# Nanobody mutations against a bacterial polyketide cyclase

The target was a bacterial polyketide cyclase.

Target sequence: MASIVREIIVDAPPESVWATVGDFAGGAQRIAPGVFVDCRVEEGDVRALMFADGKIVRERLIARDEQSRRIVWGWLGDEVTHDNTSMQVFAEGEGRSRLVWIHDTLPDELGAWLAAAMDHLVPVFQQTLATEAKPT

Starting nanobody: EVQLLESGGGEVQPGGSLRLSCAASGFTIGDYASSWYRQAPGKQREWVSHINEEGDTRFAESVKGRFTISRDNAKNTLYLQMSSLRAEDTAVYYCARATSNGFRGIDVWGQGTLVTVKP

This is the structural model for those sequences.
């Protein structure tokens, strides 16, 4: 199983970060607007998430817990036999948060691709979540 | 060099129409998914519409039914036909090319063309 962990320090309070990260229907477009360009909710707690190139990935919500600020979903692709993806928001200090992002995915061959995707998106998430928290 | 160049922006009255063009150079526009984005003053850039390699189109809810997107592969050009324009459509409009590796997002942006819908 590919198991990949990234921790992201975000210059925004946890409630603000969670308002975006915990929004299964609308959060992805806000967190990475140049990457995820549309999201539509389907039956069975599934979101259809469209990438900038028009490819659509479907993900099923597994768990959402407001108290722990944790959300979990699974990638539903033909190339995937198992996926458990989580994001959890922790306080890191005054005005800052630590976002913990984990992929537990089969087959193992997806691991290198997932790691590259996550490494590309870490700075994107860090910047957008900080911007979302600040009034313009 | 790979470039996208928008044109066709201008001032229009509410309810008016405008057609934006995006000329591609350095690559074949039909080999990529292409899209239009816009950025209003003081707001983040937002997705408007896309057309993929197969010609399938999709639109943001705010413009659905008012805008159409098309591509002329012979002219290597992307178009956005805007109709029933409203004040909230005032923005700089950008065309964009999506990477073949979707998680990297857009890898080529145009310089933008301004659309102003008079109040």
């Amino acid at each position: 199983m590919a198991s990949i962990v990234r921790e992201i320090i975000v210059d925004a309070p946890p409630e603000s970060v969670w308002a975006t990260v915990g929004d299964f229907a609308g959060g992805a477009q806000r967190i990475a607007p140049g990457v995820f360009v549309d999201c539509r909710v389907e039956e069975g707690d599934v979101r259809a998430l469209m990438f900038a190139d028009g490819k659509i990935v479907r993900e099923r919500l597994i768990a959402r817990d407001e108290q722990s600020r944790r959300i979990v979903w699974g990638w539903l692709g033909d190339e995937v036999t198992h996926d458990n993806t989580s994001m959890q928001v922790f306080a890191e200090g005054e005005g800052r948060s630590r976002l913990v992002w984990i992929h537990d995915t089969l087959p193992d061959e997806l691991g290198a691709w997932l790691a590259a995707a996550m490494d590309h998106l870490v700075p994107v998430f860090q910047q957008t979540l900080a911007t979302e928290a600040k009034p313009t | 060099e790979v470039q996208l160049l928008e044109s066709g922006g201008g001032e229009v009255q509410p309810g008016g129409s405008l057609r934006l063009s995006c000329a591609a150079s350095g690559f074949t526009i039909g080999d990529y998914a292409s899209s239009w984005y816009r950025q209003a003053p003081g707001k983040q850039r937002e997705w408007v519409s896309h057309i993929n390699e197969e010609g399938d189109t999709r639109f943001a809810e705010s413009v659905k039914g008012r805008f159409t997107i098309s591509r002329d592969n012979a002219k290597n050009t992307l178009y956005l036909q805007m109709s029933s324009l409203r004040a909230e459509d005032t923005a700089v409009y950008y065309c964009a090319r999506a990477t073949s590796n979707g998680f990297r997002g857009i890898d080529v942006w145009g310089q933008g063309t301004l659309v102003t819908v008079k109040p």

All structures and binding effects described here were predicted by computation, and none was measured.

## F103R

Phe103, in the nanobody's CDR3, rested against Trp113, Ala116, Ala117 and His120 on a helix of the target. Replacing it with arginine gave a design that ranked worse than the start.

No reliable pose emerged, so the arginine's contacts were unknown. A charged group was probably a poor substitute for a phenyl ring on this largely nonpolar surface. The starting design remained the current lead.

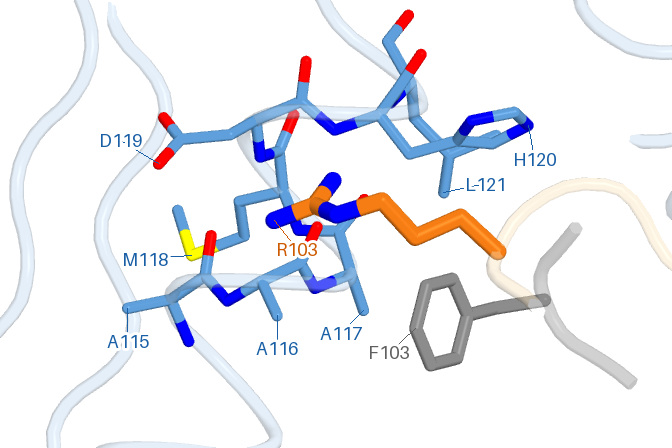
F103R laid onto the earlier design's pose, with the old side chain in gray, the new one in orange and target residues, including Ala116, Ala117 and His120, in blue. Dashes in these pictures mark polar contacts in a single prediction; the text follows the consensus of the predictions, so the two can differ.

## R104N

The next CDR3 residue, Arg104, lay against the target's His120 and was changed to asparagine. Computed binding went down, and the mutation was dropped.

The complex could not be modelled with confidence. Arginine offers a histidine ring both a long chain and a flat end group, and asparagine may have been too short to keep that contact.

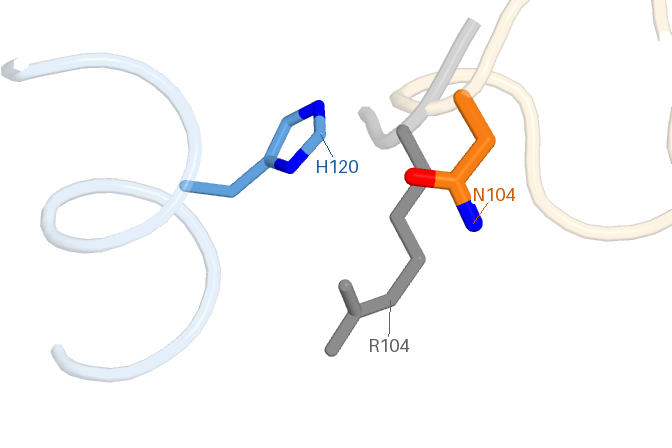
R104N beside the target's His120.

## F103L

This design put leucine in place of Phe103, the ring that met the target helix between Trp113 and His120. The calculation disfavored it relative to the current lead.

There was no dependable pose to inspect. Since leucine is also nonpolar, the result suggested that hydrophobicity alone was insufficient, and that the size or flat shape of the ring mattered too.

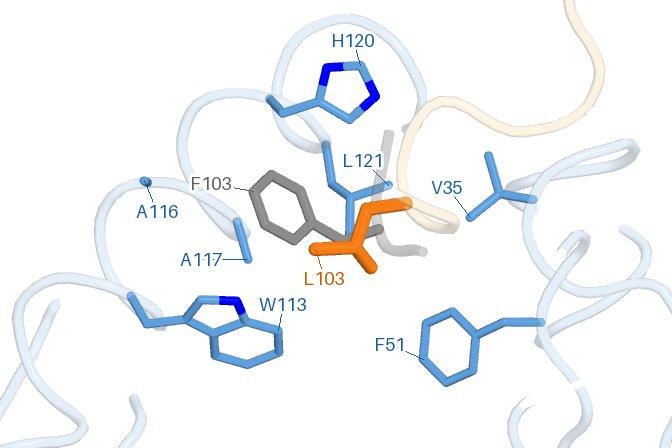
F103L among target residues including Phe51, Trp113, Ala117 and His120.

## R104Y

Arg104, whose partner on the target was His120, became tyrosine. The design ranked about the same as the current lead, so arginine stayed.

Tyrosine also leaned on His120, although the binder's Phe103 lost its own contact with that histidine. Alongside the asparagine result, this implied that position 104 needed reach and a flat surface more than a positive charge.

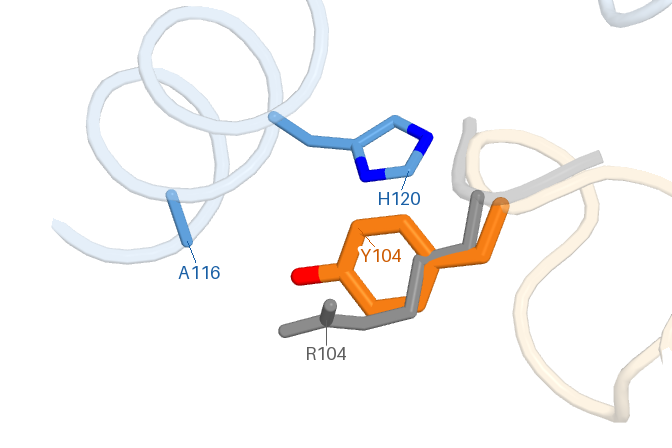
R104Y with the target's Ala116 and His120.

## F103E

Glutamate replaced Phe103 at its contact with the target's Trp113, Ala116, Ala117 and His120. This mutation was expected to reduce affinity and was not kept.

Its binding geometry was uncertain. A carboxylate is costly to pull out of water, and with both charges and leucine ranking below phenylalanine, loss of the aromatic ring was the simplest shared explanation.

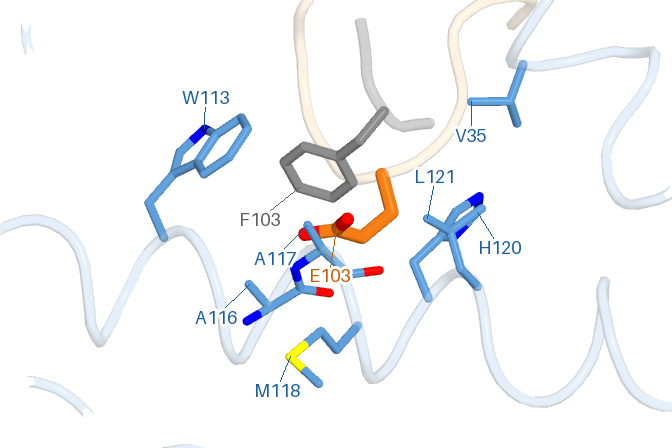
F103E laid onto the earlier design's pose, near the target's Trp113, Ala116, Ala117 and His120.

## I106R

Further along CDR3, Ile106 touched the target's Ala52. With arginine there, the design ranked far worse than the current lead.

The prediction did not settle on a pose. The nearby target residues Ala52 and Val37 have small nonpolar side chains, which likely offered nothing to compensate a partly buried charge.

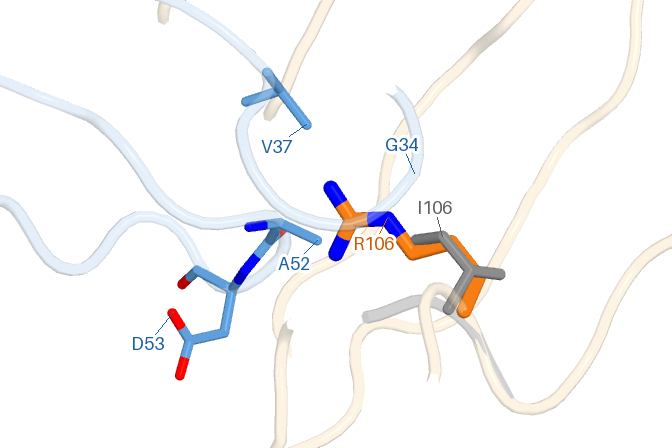
I106R laid onto the earlier design's pose, with the target's Gly34, Val37, Ala52 and Asp53.

## R58H

In CDR2, Arg58 contacted the target's Met50 while sitting close to a like charge, the target's Arg40. When it was mutated to histidine, computed binding went down, leaving the starting design as the current lead.

No trustworthy structure was available to explain this. Any relief of repulsion may have been outweighed by losing the long side chain's contact with Met50.

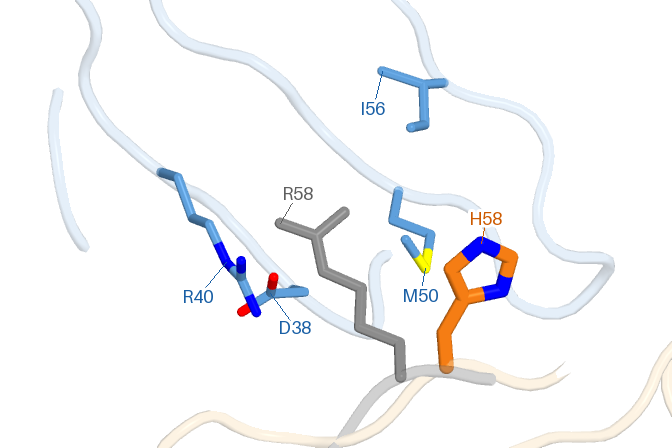
R58H with the target's Asp38, Arg40, Met50 and Ile56.

## G102D

Gly102 in CDR3 only grazed the target's Val35, Phe51 and Asp53. An aspartate at this position was disfavored by the calculation and set aside.

The variant could not be placed reliably. A plausible cause was repulsion between the new carboxylate and that of Asp53.

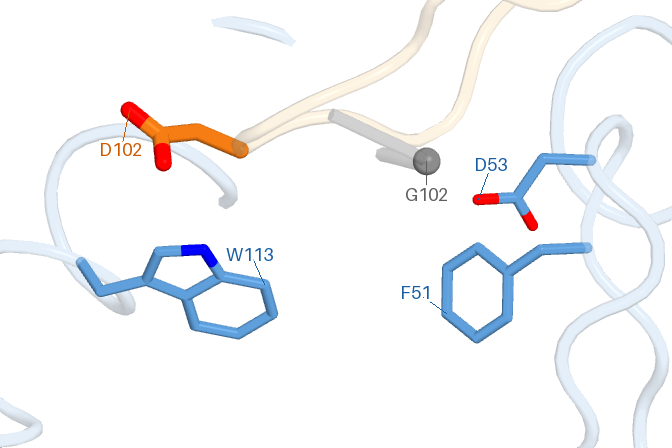
G102D laid onto the earlier design's pose, near the target's Phe51, Asp53 and Trp113.

## G102R

The same glycine, with its faint contacts to the target's Val35, Phe51 and Asp53, was next changed to arginine. Computed binding went up, and this design became the current lead.

Arg102 formed a salt bridge with Asp53 and lay along the target's Phe51 and Lys55. Nearby, the binder's Asn101 gained a hydrogen bond to the target's His120, and Phe103 exchanged the target's Ala116 for Phe51. The binder's His50 likewise traded the target's Met50 for Asp53. The opposite outcomes for aspartate and arginine pointed to charge complementarity with Asp53, probably helped by the added packing.

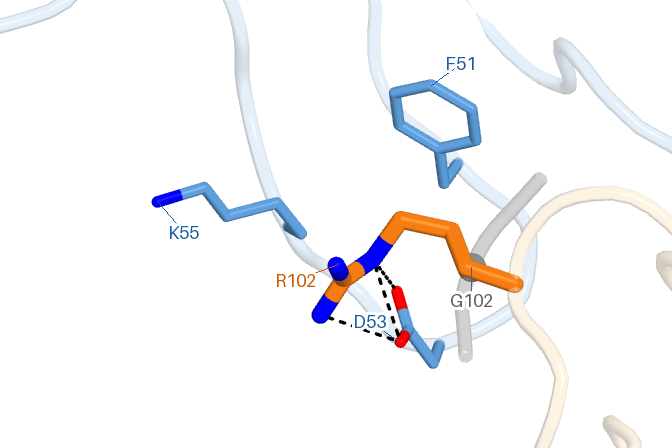
G102R with the target's Phe51, Asp53 and Lys55.

## G105Q

With G102R carried forward, glutamine replaced Gly105, a CDR3 residue in light contact with the target's Gly34, Val35 and Ala52. Computed binding fell steeply, and glycine was retained.

No convincing pose was found. There may have been little room for a side chain against these target loops, or CDR3 may have needed a backbone shape that glycine adopts most easily.

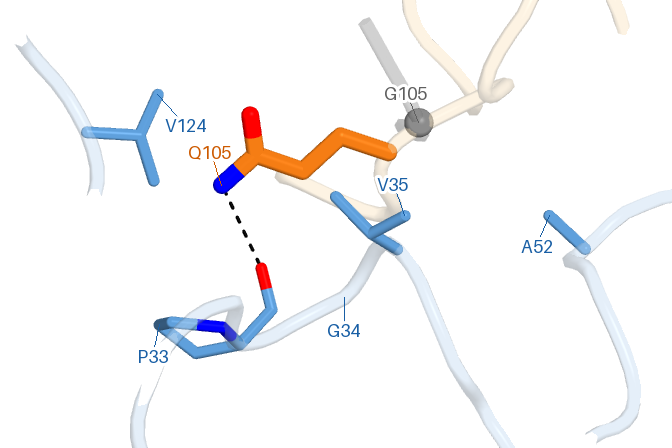
G105Q near target residues including Gly34, Val35 and Ala52.

## F103S

In the current lead, Phe103 nestled among the target's Phe51, Trp113, Ala117, His120 and Leu121. Mutating it to serine was expected to reduce affinity greatly, so the lead did not change.

The new contacts could not be established. A small polar side chain would presumably leave this hydrophobic pocket unfilled, in keeping with the other losses of the ring.

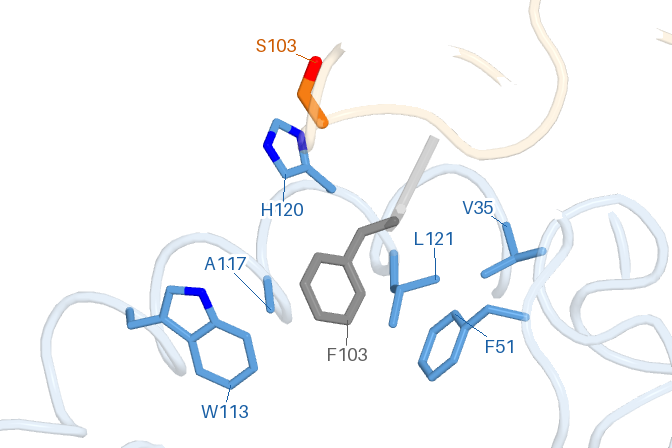
F103S laid onto the earlier design's pose, among the target's Phe51, Trp113, Ala117, His120 and Leu121.

## T99S

Thr99, early in CDR3, had no persistent contact with the target and was trimmed to serine. The design ranked better and became the current lead, now carrying T99S+G102R.

Serine made no persistent contact either. Elsewhere, the binder's His50 stopped touching the target's Asp53, and Arg104 lost a hydrogen bond to the target's His120. These changes did not explain the gain, though removing threonine's methyl group might have altered the loop's preferred shape.

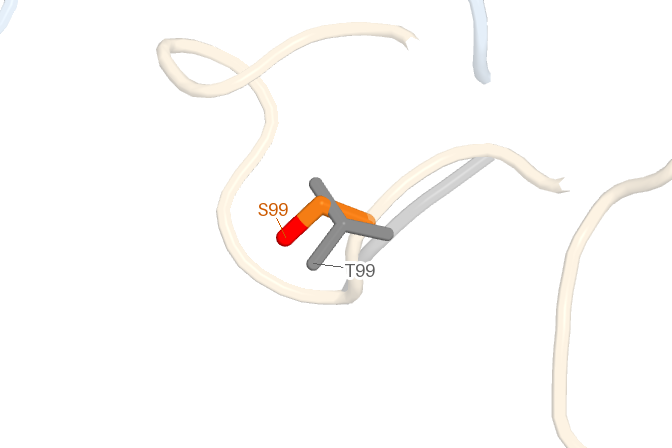
T99S, with no target residue close enough to be drawn.

## E54D

Glu54 in the binder's CDR2, which made no lasting contact with the target, was shortened to aspartate. Computed binding was essentially unchanged, and the current lead kept its glutamate.

Aspartate also stayed clear of the target. A swap that preserved the charge outside the contact surface probably had little to act on.

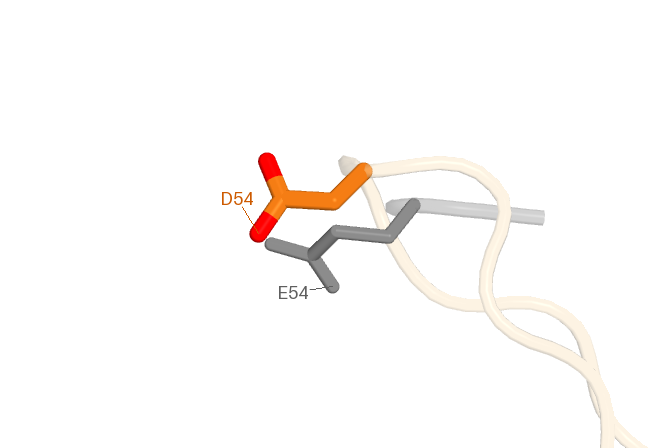
E54D, with no target residue near enough to appear.

## I106Y

In the current lead, Ile106 touched the target's Ala52 and shared a backbone hydrogen bond with the target's Gly34. The calculation favored tyrosine in its place, making T99S+G102R+I106Y the current lead.

Tyr106 covered both Val37 and Ala52 of the target, although the bond to Gly34 was no longer seen. In CDR2, His50 gained a hydrogen bond to the backbone of Ala52, while Arg58 gained a salt bridge with the target's Asp38 and contact with its Arg40. Three binder residues lost interactions: His50 with the target's Gly54, Ala98 with its Asp53, and Glu61 its salt bridge to Arg40.

Given the arginine result, this patch seemed to accept a larger side chain if it was uncharged and offered a nonpolar face. The rearranged contacts elsewhere may also have contributed.

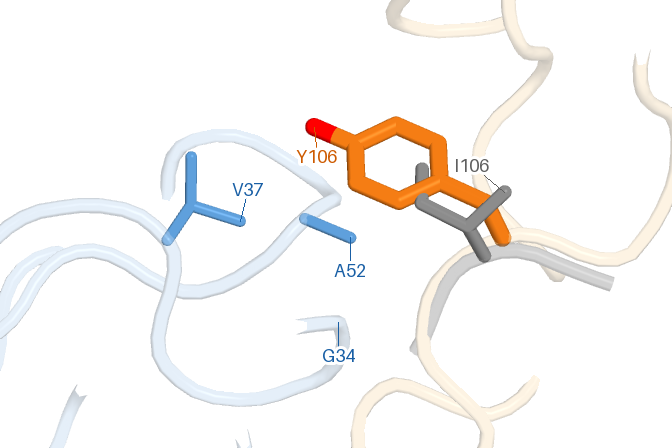
I106Y with the target's Gly34, Val37 and Ala52.

## G105A

Gly105, still just brushing the target's Gly34, Val35 and Ala52, was changed to alanine. This design ranked worse than the current lead and was not carried forward.

Alanine sat against Gly34 and Val35, and the binder's Tyr106 gained a hydrogen bond to the backbone of Ala52. Those added contacts did not account for the decline. As with glutamine, crowding or backbone strain was a possible cause, here from just a methyl group.

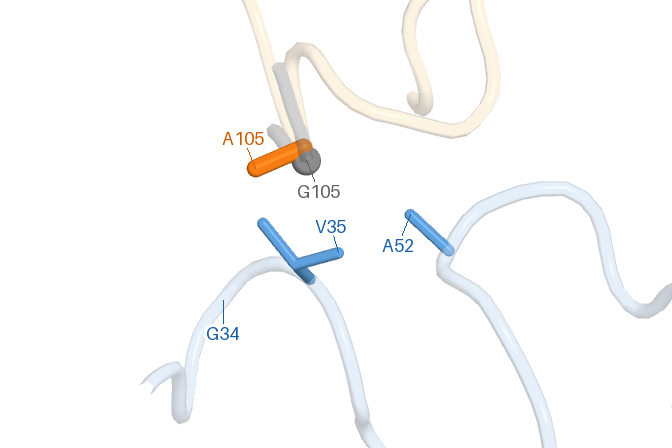
G105A with the target's Gly34, Val35 and Ala52.

## T99S+G102R+I106Y

The best design overall carried T99S+G102R+I106Y, all in CDR3. It ranked far better than the start, and its interface was predicted with confidence.

Final nanobody: EVQLLESGGGEVQPGGSLRLSCAASGFTIGDYASSWYRQAPGKQREWVSHINEEGDTRFAESVKGRFTISRDNAKNTLYLQMSSLRAEDTAVYYCARASSNRFRGYDVWGQGTLVTVKP

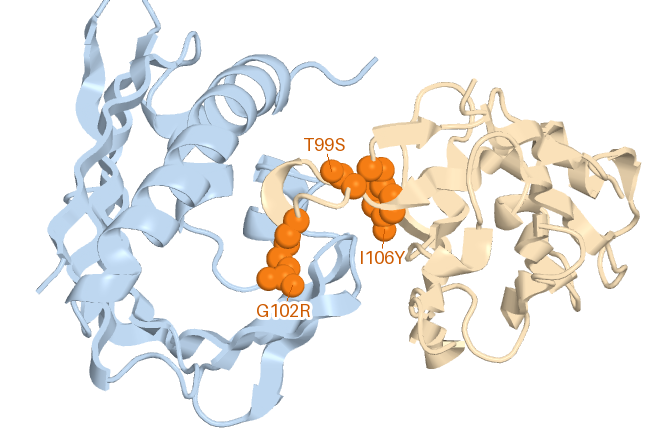
The whole final complex, with the target in pale blue, the binder in pale orange and the side chains of T99S+G102R+I106Y as orange spheres.

## What this target wants from a binder

The predictions favored a CDR3 with phenylalanine at 103, filling the target pocket formed by Phe51, Trp113, Ala117, His120 and Leu121. Around it, they favored arginine at 102 to pair with the target's Asp53, and tyrosine at 106 to cover its Val37 and Ala52. Position 104 did best with a long side chain bearing a flat group, either arginine or tyrosine, against His120, which also made a hydrogen bond with the binder's Asn101. Glycine was preferred at 105 and serine over threonine at 99, possibly for reasons of loop shape.

Outside CDR3, the binder's Trp47, His50 and Arg58 covered the target strands around Val37, Asp38, Arg40 and Met50. Of these binder residues only Arg58 was varied, and it was favored over histidine despite the neighboring positive charge.

The calculations disfavored removing the ring at 103, an acidic residue at 102, a short polar one at 104, a positive charge at 106, and either side chain tried at 105, even the one that added contacts.